Client: How does a nanobody grip a site that mixes greasy helix side chains, polar groups and exposed backbone? My target is a type II toxin-antitoxin system HicB family antitoxin from Pirellulaceae, possibly just one domain of it.

Target: MSYYVIIETDQGYTIAGVREGSNAETAAQEAGGVLIDDARYHTLEQALNVLSAMPSPFPSKAMG

Starting nanobody: QVQLVESGGGLVQAGGSLRLSCAASGRTDRIKYVGWFRQAPGKERDIVAAIASGNGNTYYADSVKGRFTISRDNAKNTVYLQMNSLKPEDTAVYYCNARVRSPGTGEYYDSWGQGTQVTVSS

Consultant: It has to cover the target's L44, L48 and L51 while accommodating nearby E45, N49 and backbone groups that need hydrogen-bond partners. Numbering is sequential along each chain, not an antibody scheme. Every structure and change in binding here is computed, not measured. We compare each variant with the reference, the best design so far.

Client: What about N57V? In the nanobody's CDR2, N57 hydrogen-bonds to the backbone of target Y13 and rests against Y13 and L51.

Consultant: A large predicted loss, with no reliable placement of the nanobody. Valine's side chain cannot hydrogen-bond, so it probably leaves that backbone without a partner.

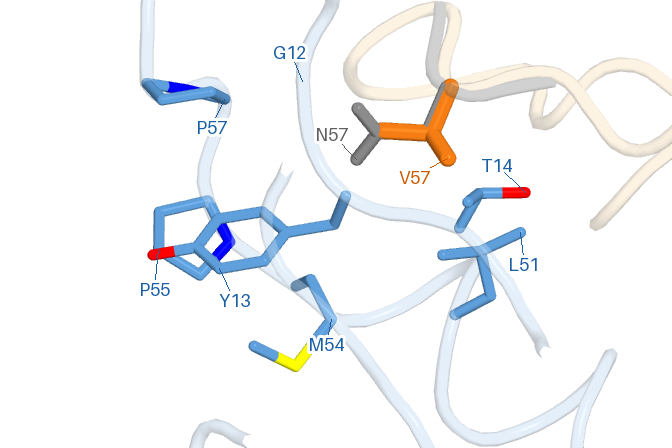
N57V near target Y13, T14 and L51, with the old side chain gray, the new one orange and target residues blue. Here and below, any dashes link polar atoms that lie close in one sampled model; only those that persist from model to model count as bonds in the text.

Client: And G54W with N55Q, both in CDR2? G54 has no lasting contact, while N55 hydrogen-bonds to the backbone of target L51, S52 and M54 and touches S56.

Consultant: The calculation strongly disfavors the pair and finds no dependable pose. Glutamine may hold its amide too far out, or tryptophan may crowd the loop; either could suffice.

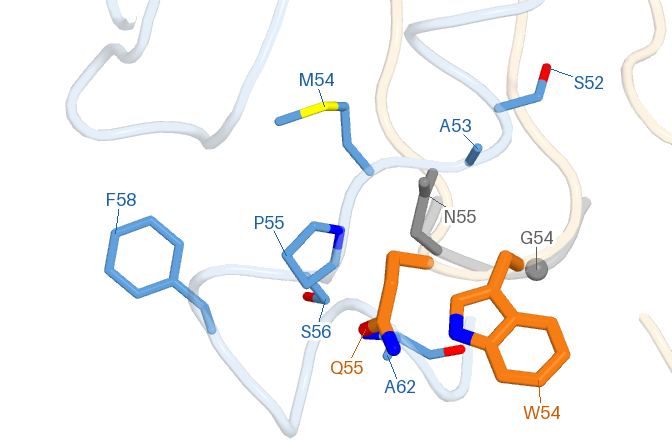
G54W and N55Q near target S52, M54 and S56.

Client: Suppose G54W comes with N57L, replacing the same free glycine and the asparagine bonded to target Y13?

Consultant: That gives a large predicted loss and an uncertain pose. Leucine, like valine, lacks the amide, which could explain it, although tryptophan may contribute.

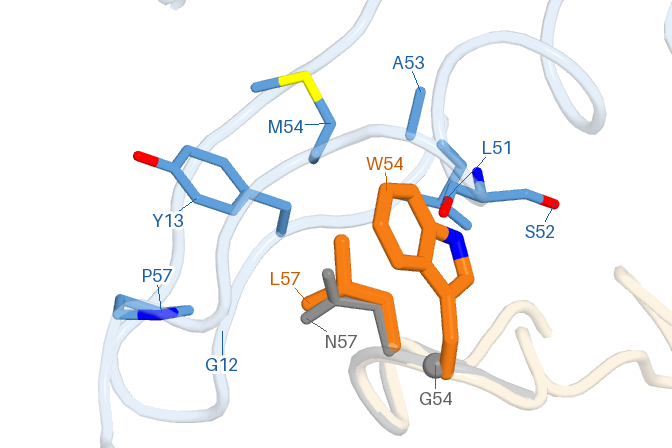
G54W and N57L near target Y13, L51 and S52.

Client: How about A52L with R99D? The nanobody's A52, in CDR2, lies against target S52; R99, in CDR3, grazes target E45 and N49.

Consultant: This variant is heavily disfavored, and its interface cannot be placed reliably. Aspartate may repel E45, or branched leucine may fit poorly against the helix. The two effects are not separated.

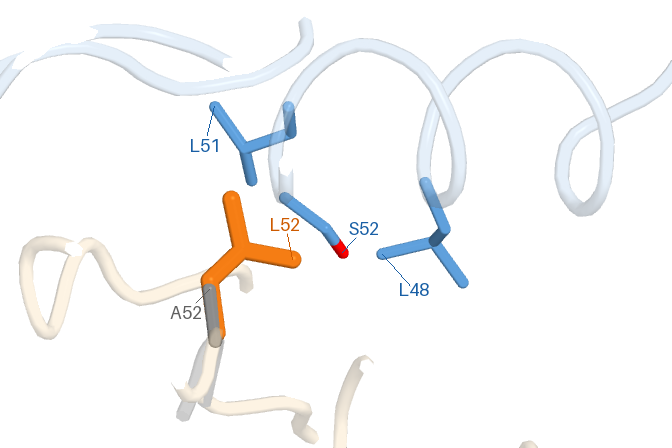
A52L near target L48, L51 and S52.

Client: What does Y108V do? That CDR3 tyrosine only brushes target N49.

Consultant: It brings a predicted gain and becomes the reference. Valine makes no stable contact, but the nanobody's K32 gains a hydrogen bond to N49. Removing the ring may give the lysine better access.

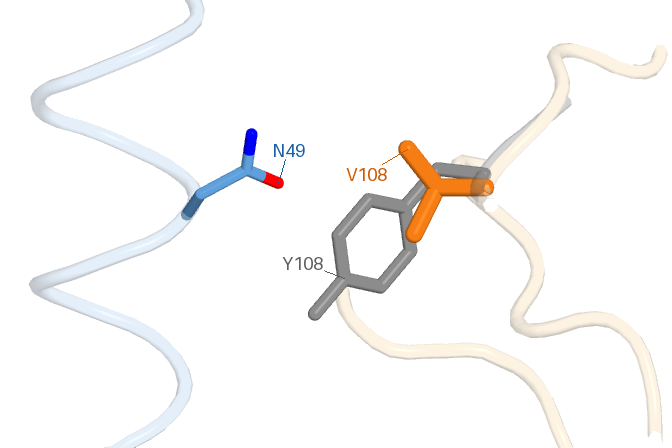
Y108V near target N49.

Client: And Y59I in CDR2, where the tyrosine covers target I15 and L44?

Consultant: The predicted loss is large, leaving no trustworthy pose. Isoleucine is hydrophobic too, but probably lacks the reach and flat face to span both residues.

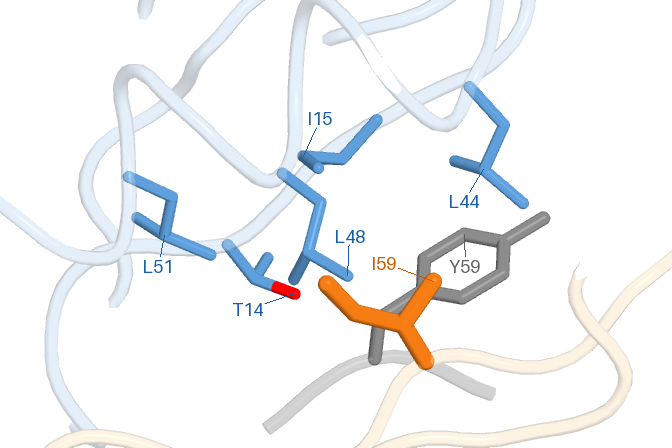
Y59I near target I15, L44 and L48.

Client: What about N55Y with R99L? In this reference, N55 bonds to the target backbone around L51 to S56, and R99 forms a salt bridge with target E45.

Consultant: The calculation strongly disfavors them and settles on no pose. Tyrosine cannot reproduce the compact amide's bonds, and leucine cannot pair with a charge. I suspect the first matters more, but neither is isolated.

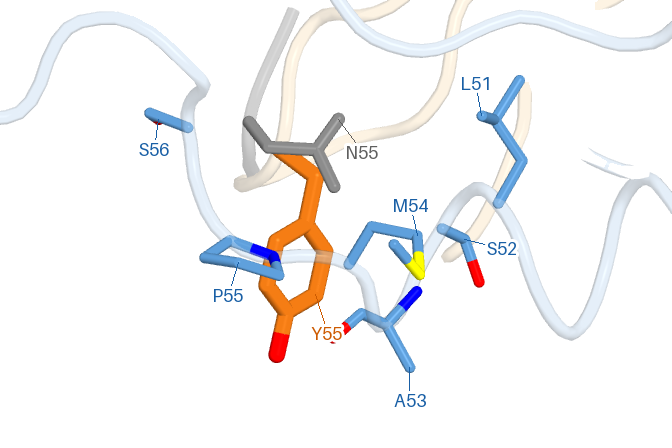
N55Y near target L51, S52, M54 and S56.

Client: Then R99Y with D110N, both in CDR3? R99 has that salt bridge, and D110 has no regular partner.

Consultant: There is essentially no predicted change, so the reference stays. Y99 lies against target E45 and N49, and N110 skims E45. The salt bridge seems dispensable, though the new contacts or the removal of aspartate's charge could be compensating.

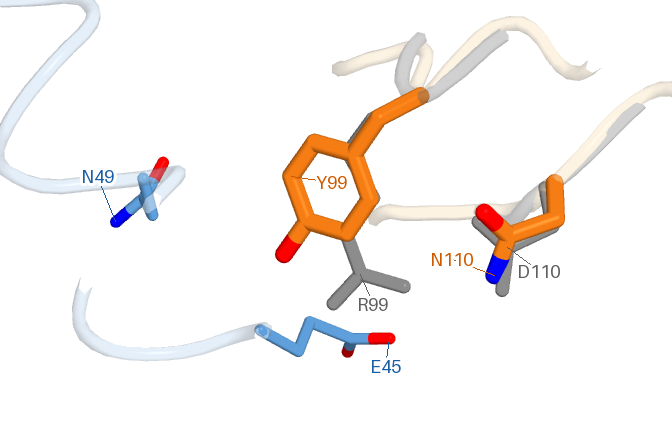
R99Y and D110N near target E45 and N49.

Client: What if N55Y comes with A50L? Besides the backbone-bonding asparagine, that replaces a CDR2 alanine touching target L48.

Consultant: A large predicted loss, without a credible pose. Losing the amide is a plausible cause shared with the other N55 variants, but leucine might also overfill the space beside L48.

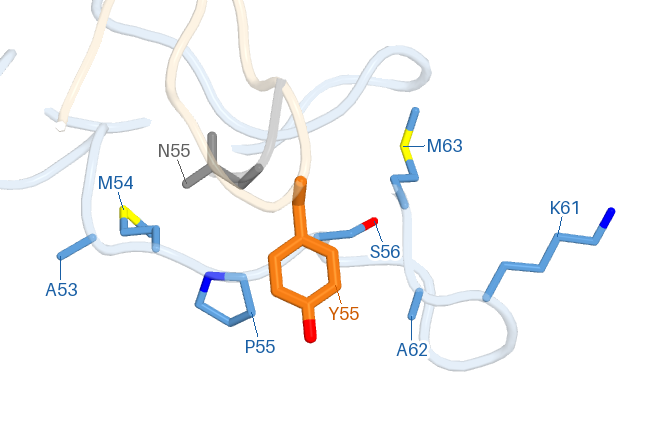
N55Y near target M54, P55 and S56.

Client: And E107G? This CDR3 glutamate has no consistent target contact.

Consultant: The prediction is about level, and the swap is not kept. Glycine makes no steady contact either, so the position probably contributes little to the interface.

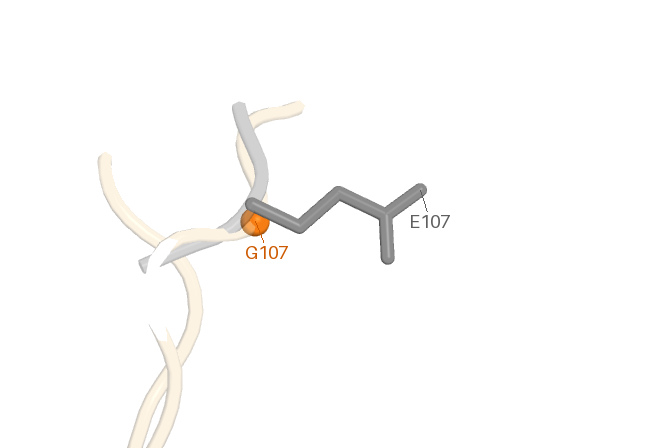
E107G, with no target residue close enough to be drawn.

Client: How does Y33E fare? The CDR1 tyrosine sits on target L48.

Consultant: It is strongly disfavored, and the pose becomes unreliable. Glutamate likely leaves the leucine poorly covered and brings negative charge toward target E45.

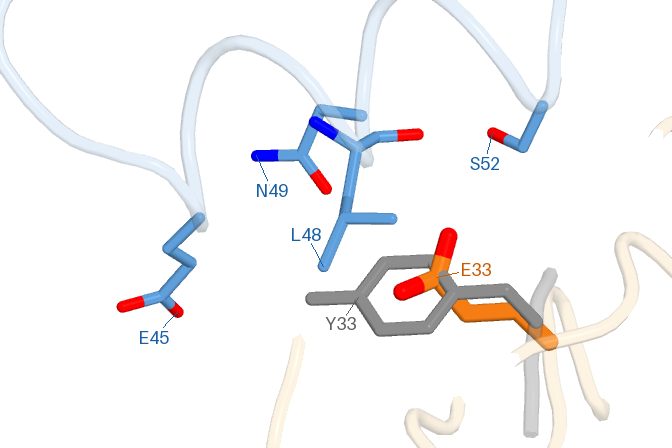
Y33E near target E45, L48 and N49.

Client: What about G54A with R99N? The glycine has no steady contact, and the arginine pairs with target E45.

Consultant: The calculation favors this variant, and both swaps enter the reference. The nanobody's A54 just reaches target S52, while N99 lightly touches E45 and N49. These faint contacts hardly explain the gain, and neither swap can take sole credit.

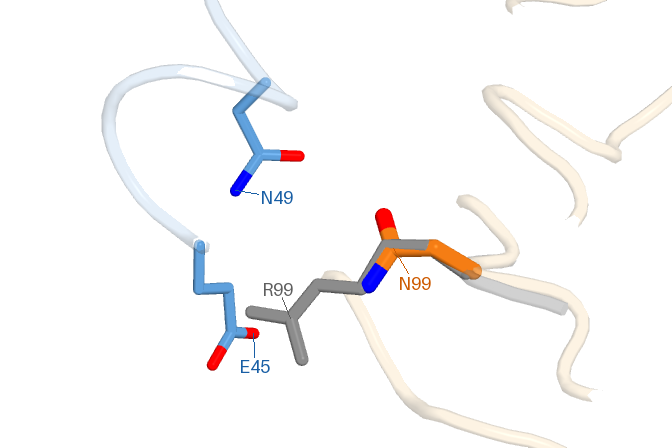
R99N near target E45 and N49.

Client: And Y33G with D110Q? The nanobody's Y33 now contacts target L48 and N49, while D110 sits near the like charge of target E45.

Consultant: The result is a large predicted loss, with no well-defined pose. Glutamine should ease the repulsion, so removing the ring over L48 is the likelier cause, consistent with Y33E.

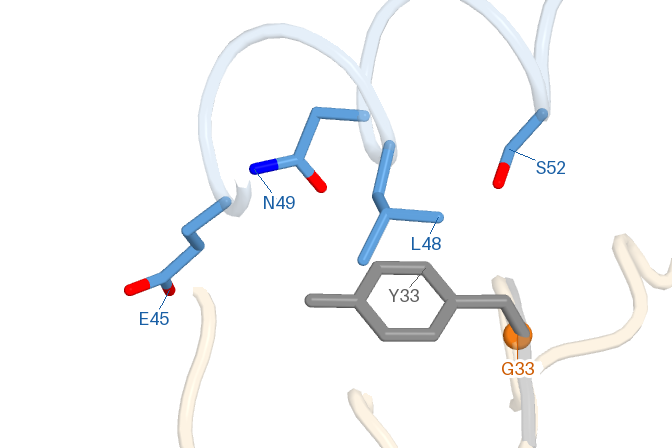
Y33G near target E45, L48 and N49.

Client: What does N99D do alone? The asparagine only just meets target E45 and N49.

Consultant: The calculation disfavors it sharply and cannot place the nanobody with confidence. The shape barely changes, which points to charge: aspartate probably repels E45, with the nanobody's D110 already nearby. That could also explain the loss with A52L and R99D.

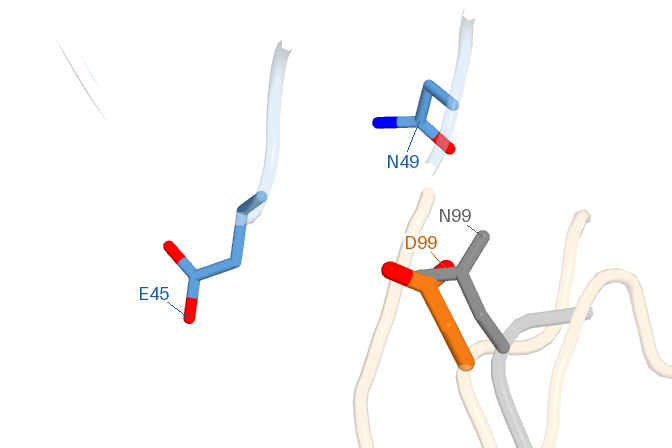
N99D near target E45 and N49.

Client: How about K32H with Y33K in CDR1? K32 hydrogen-bonds to target N49 and, through backbone, to S52; Y33 touches target L48 and N49.

Consultant: Together they produce a large predicted loss and no convincing pose. Histidine may fall short of N49, and lysine is probably a poor cover for L48. Every variant lacking Y33 fares badly, so the cost of K32H itself is unknown.

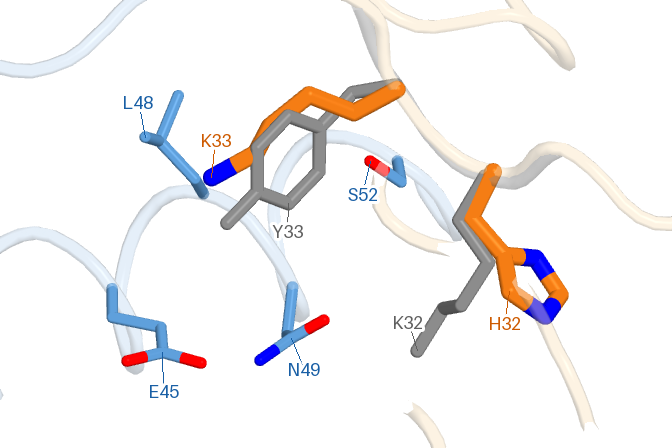
K32H and Y33K near target L48, N49 and S52.

Client: And R30S with A52M? In CDR1, R30 has no persistent contact; the nanobody's A52 rests on target S52.

Consultant: This is a large predicted gain, and both swaps are kept. S30 has no steady contact, while M52 lies against target L51 as well as S52. The nanobody's Y33 loses contact with target N49, and A50 with target L48. Flexible, unbranched methionine plausibly extends the hydrophobic cover, though R30S may contribute. Leucine here came with R99D, so we cannot fairly compare the two.

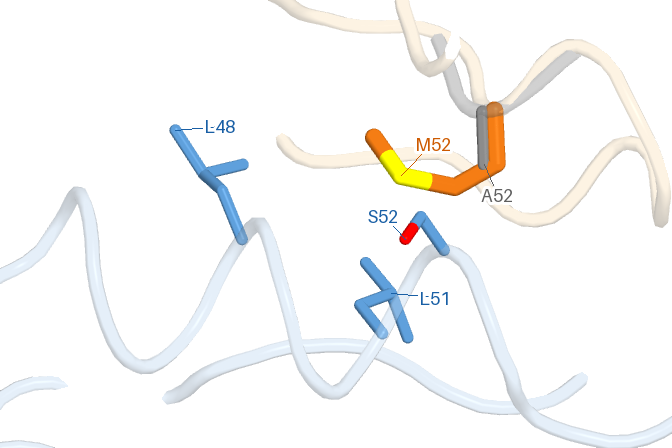
A52M near target L48, L51 and S52.

Client: Which design comes out best overall?

Consultant: That one, carrying R30S, A52M, G54A, R99N and Y108V. It shows a large predicted gain over the start and a confidently modelled interface, although real binding is unknown.

Final nanobody: QVQLVESGGGLVQAGGSLRLSCAASGRTDSIKYVGWFRQAPGKERDIVAAIMSANGNTYYADSVKGRFTISRDNAKNTVYLQMNSLKPEDTAVYYCNANVRSPGTGEVYDSWGQGTQVTVSS

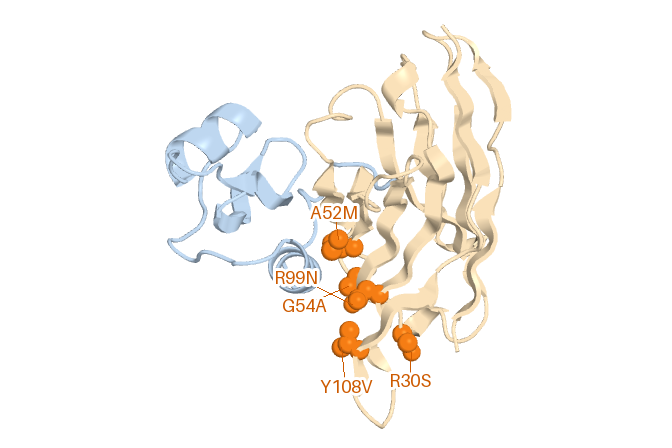
The final complex, with the target pale blue, the nanobody pale orange and side chains that differ from the start as orange spheres.

Client: So what does this target want from a binder?

Consultant: The predictions favor compact amides facing its exposed backbone. The nanobody's N55 bonds to target L51, S52 and M54, and N57 to target Y13 and P55, while T58 adds a backbone bond to target T14. The evidence is firmer for N57, since N55 is never swapped alone.

They also favor broad hydrophobic cover: the nanobody's Y33 on target L48, Y59 on I15 and L44, framework I47 on L44, and M52 on L51 and S52. A small residue at nanobody position 108 is favored, perhaps because it lets K32 reach target N49.

Near target E45, a neutral residue can serve at nanobody position 99, and no salt bridge seems necessary. The nanobody's D110 remains close to that like charge, with no demonstrated benefit from replacing it. The calculation argues against aspartate at 99, aliphatic replacements for N57, and giving up either aromatic ring at 33 or 59.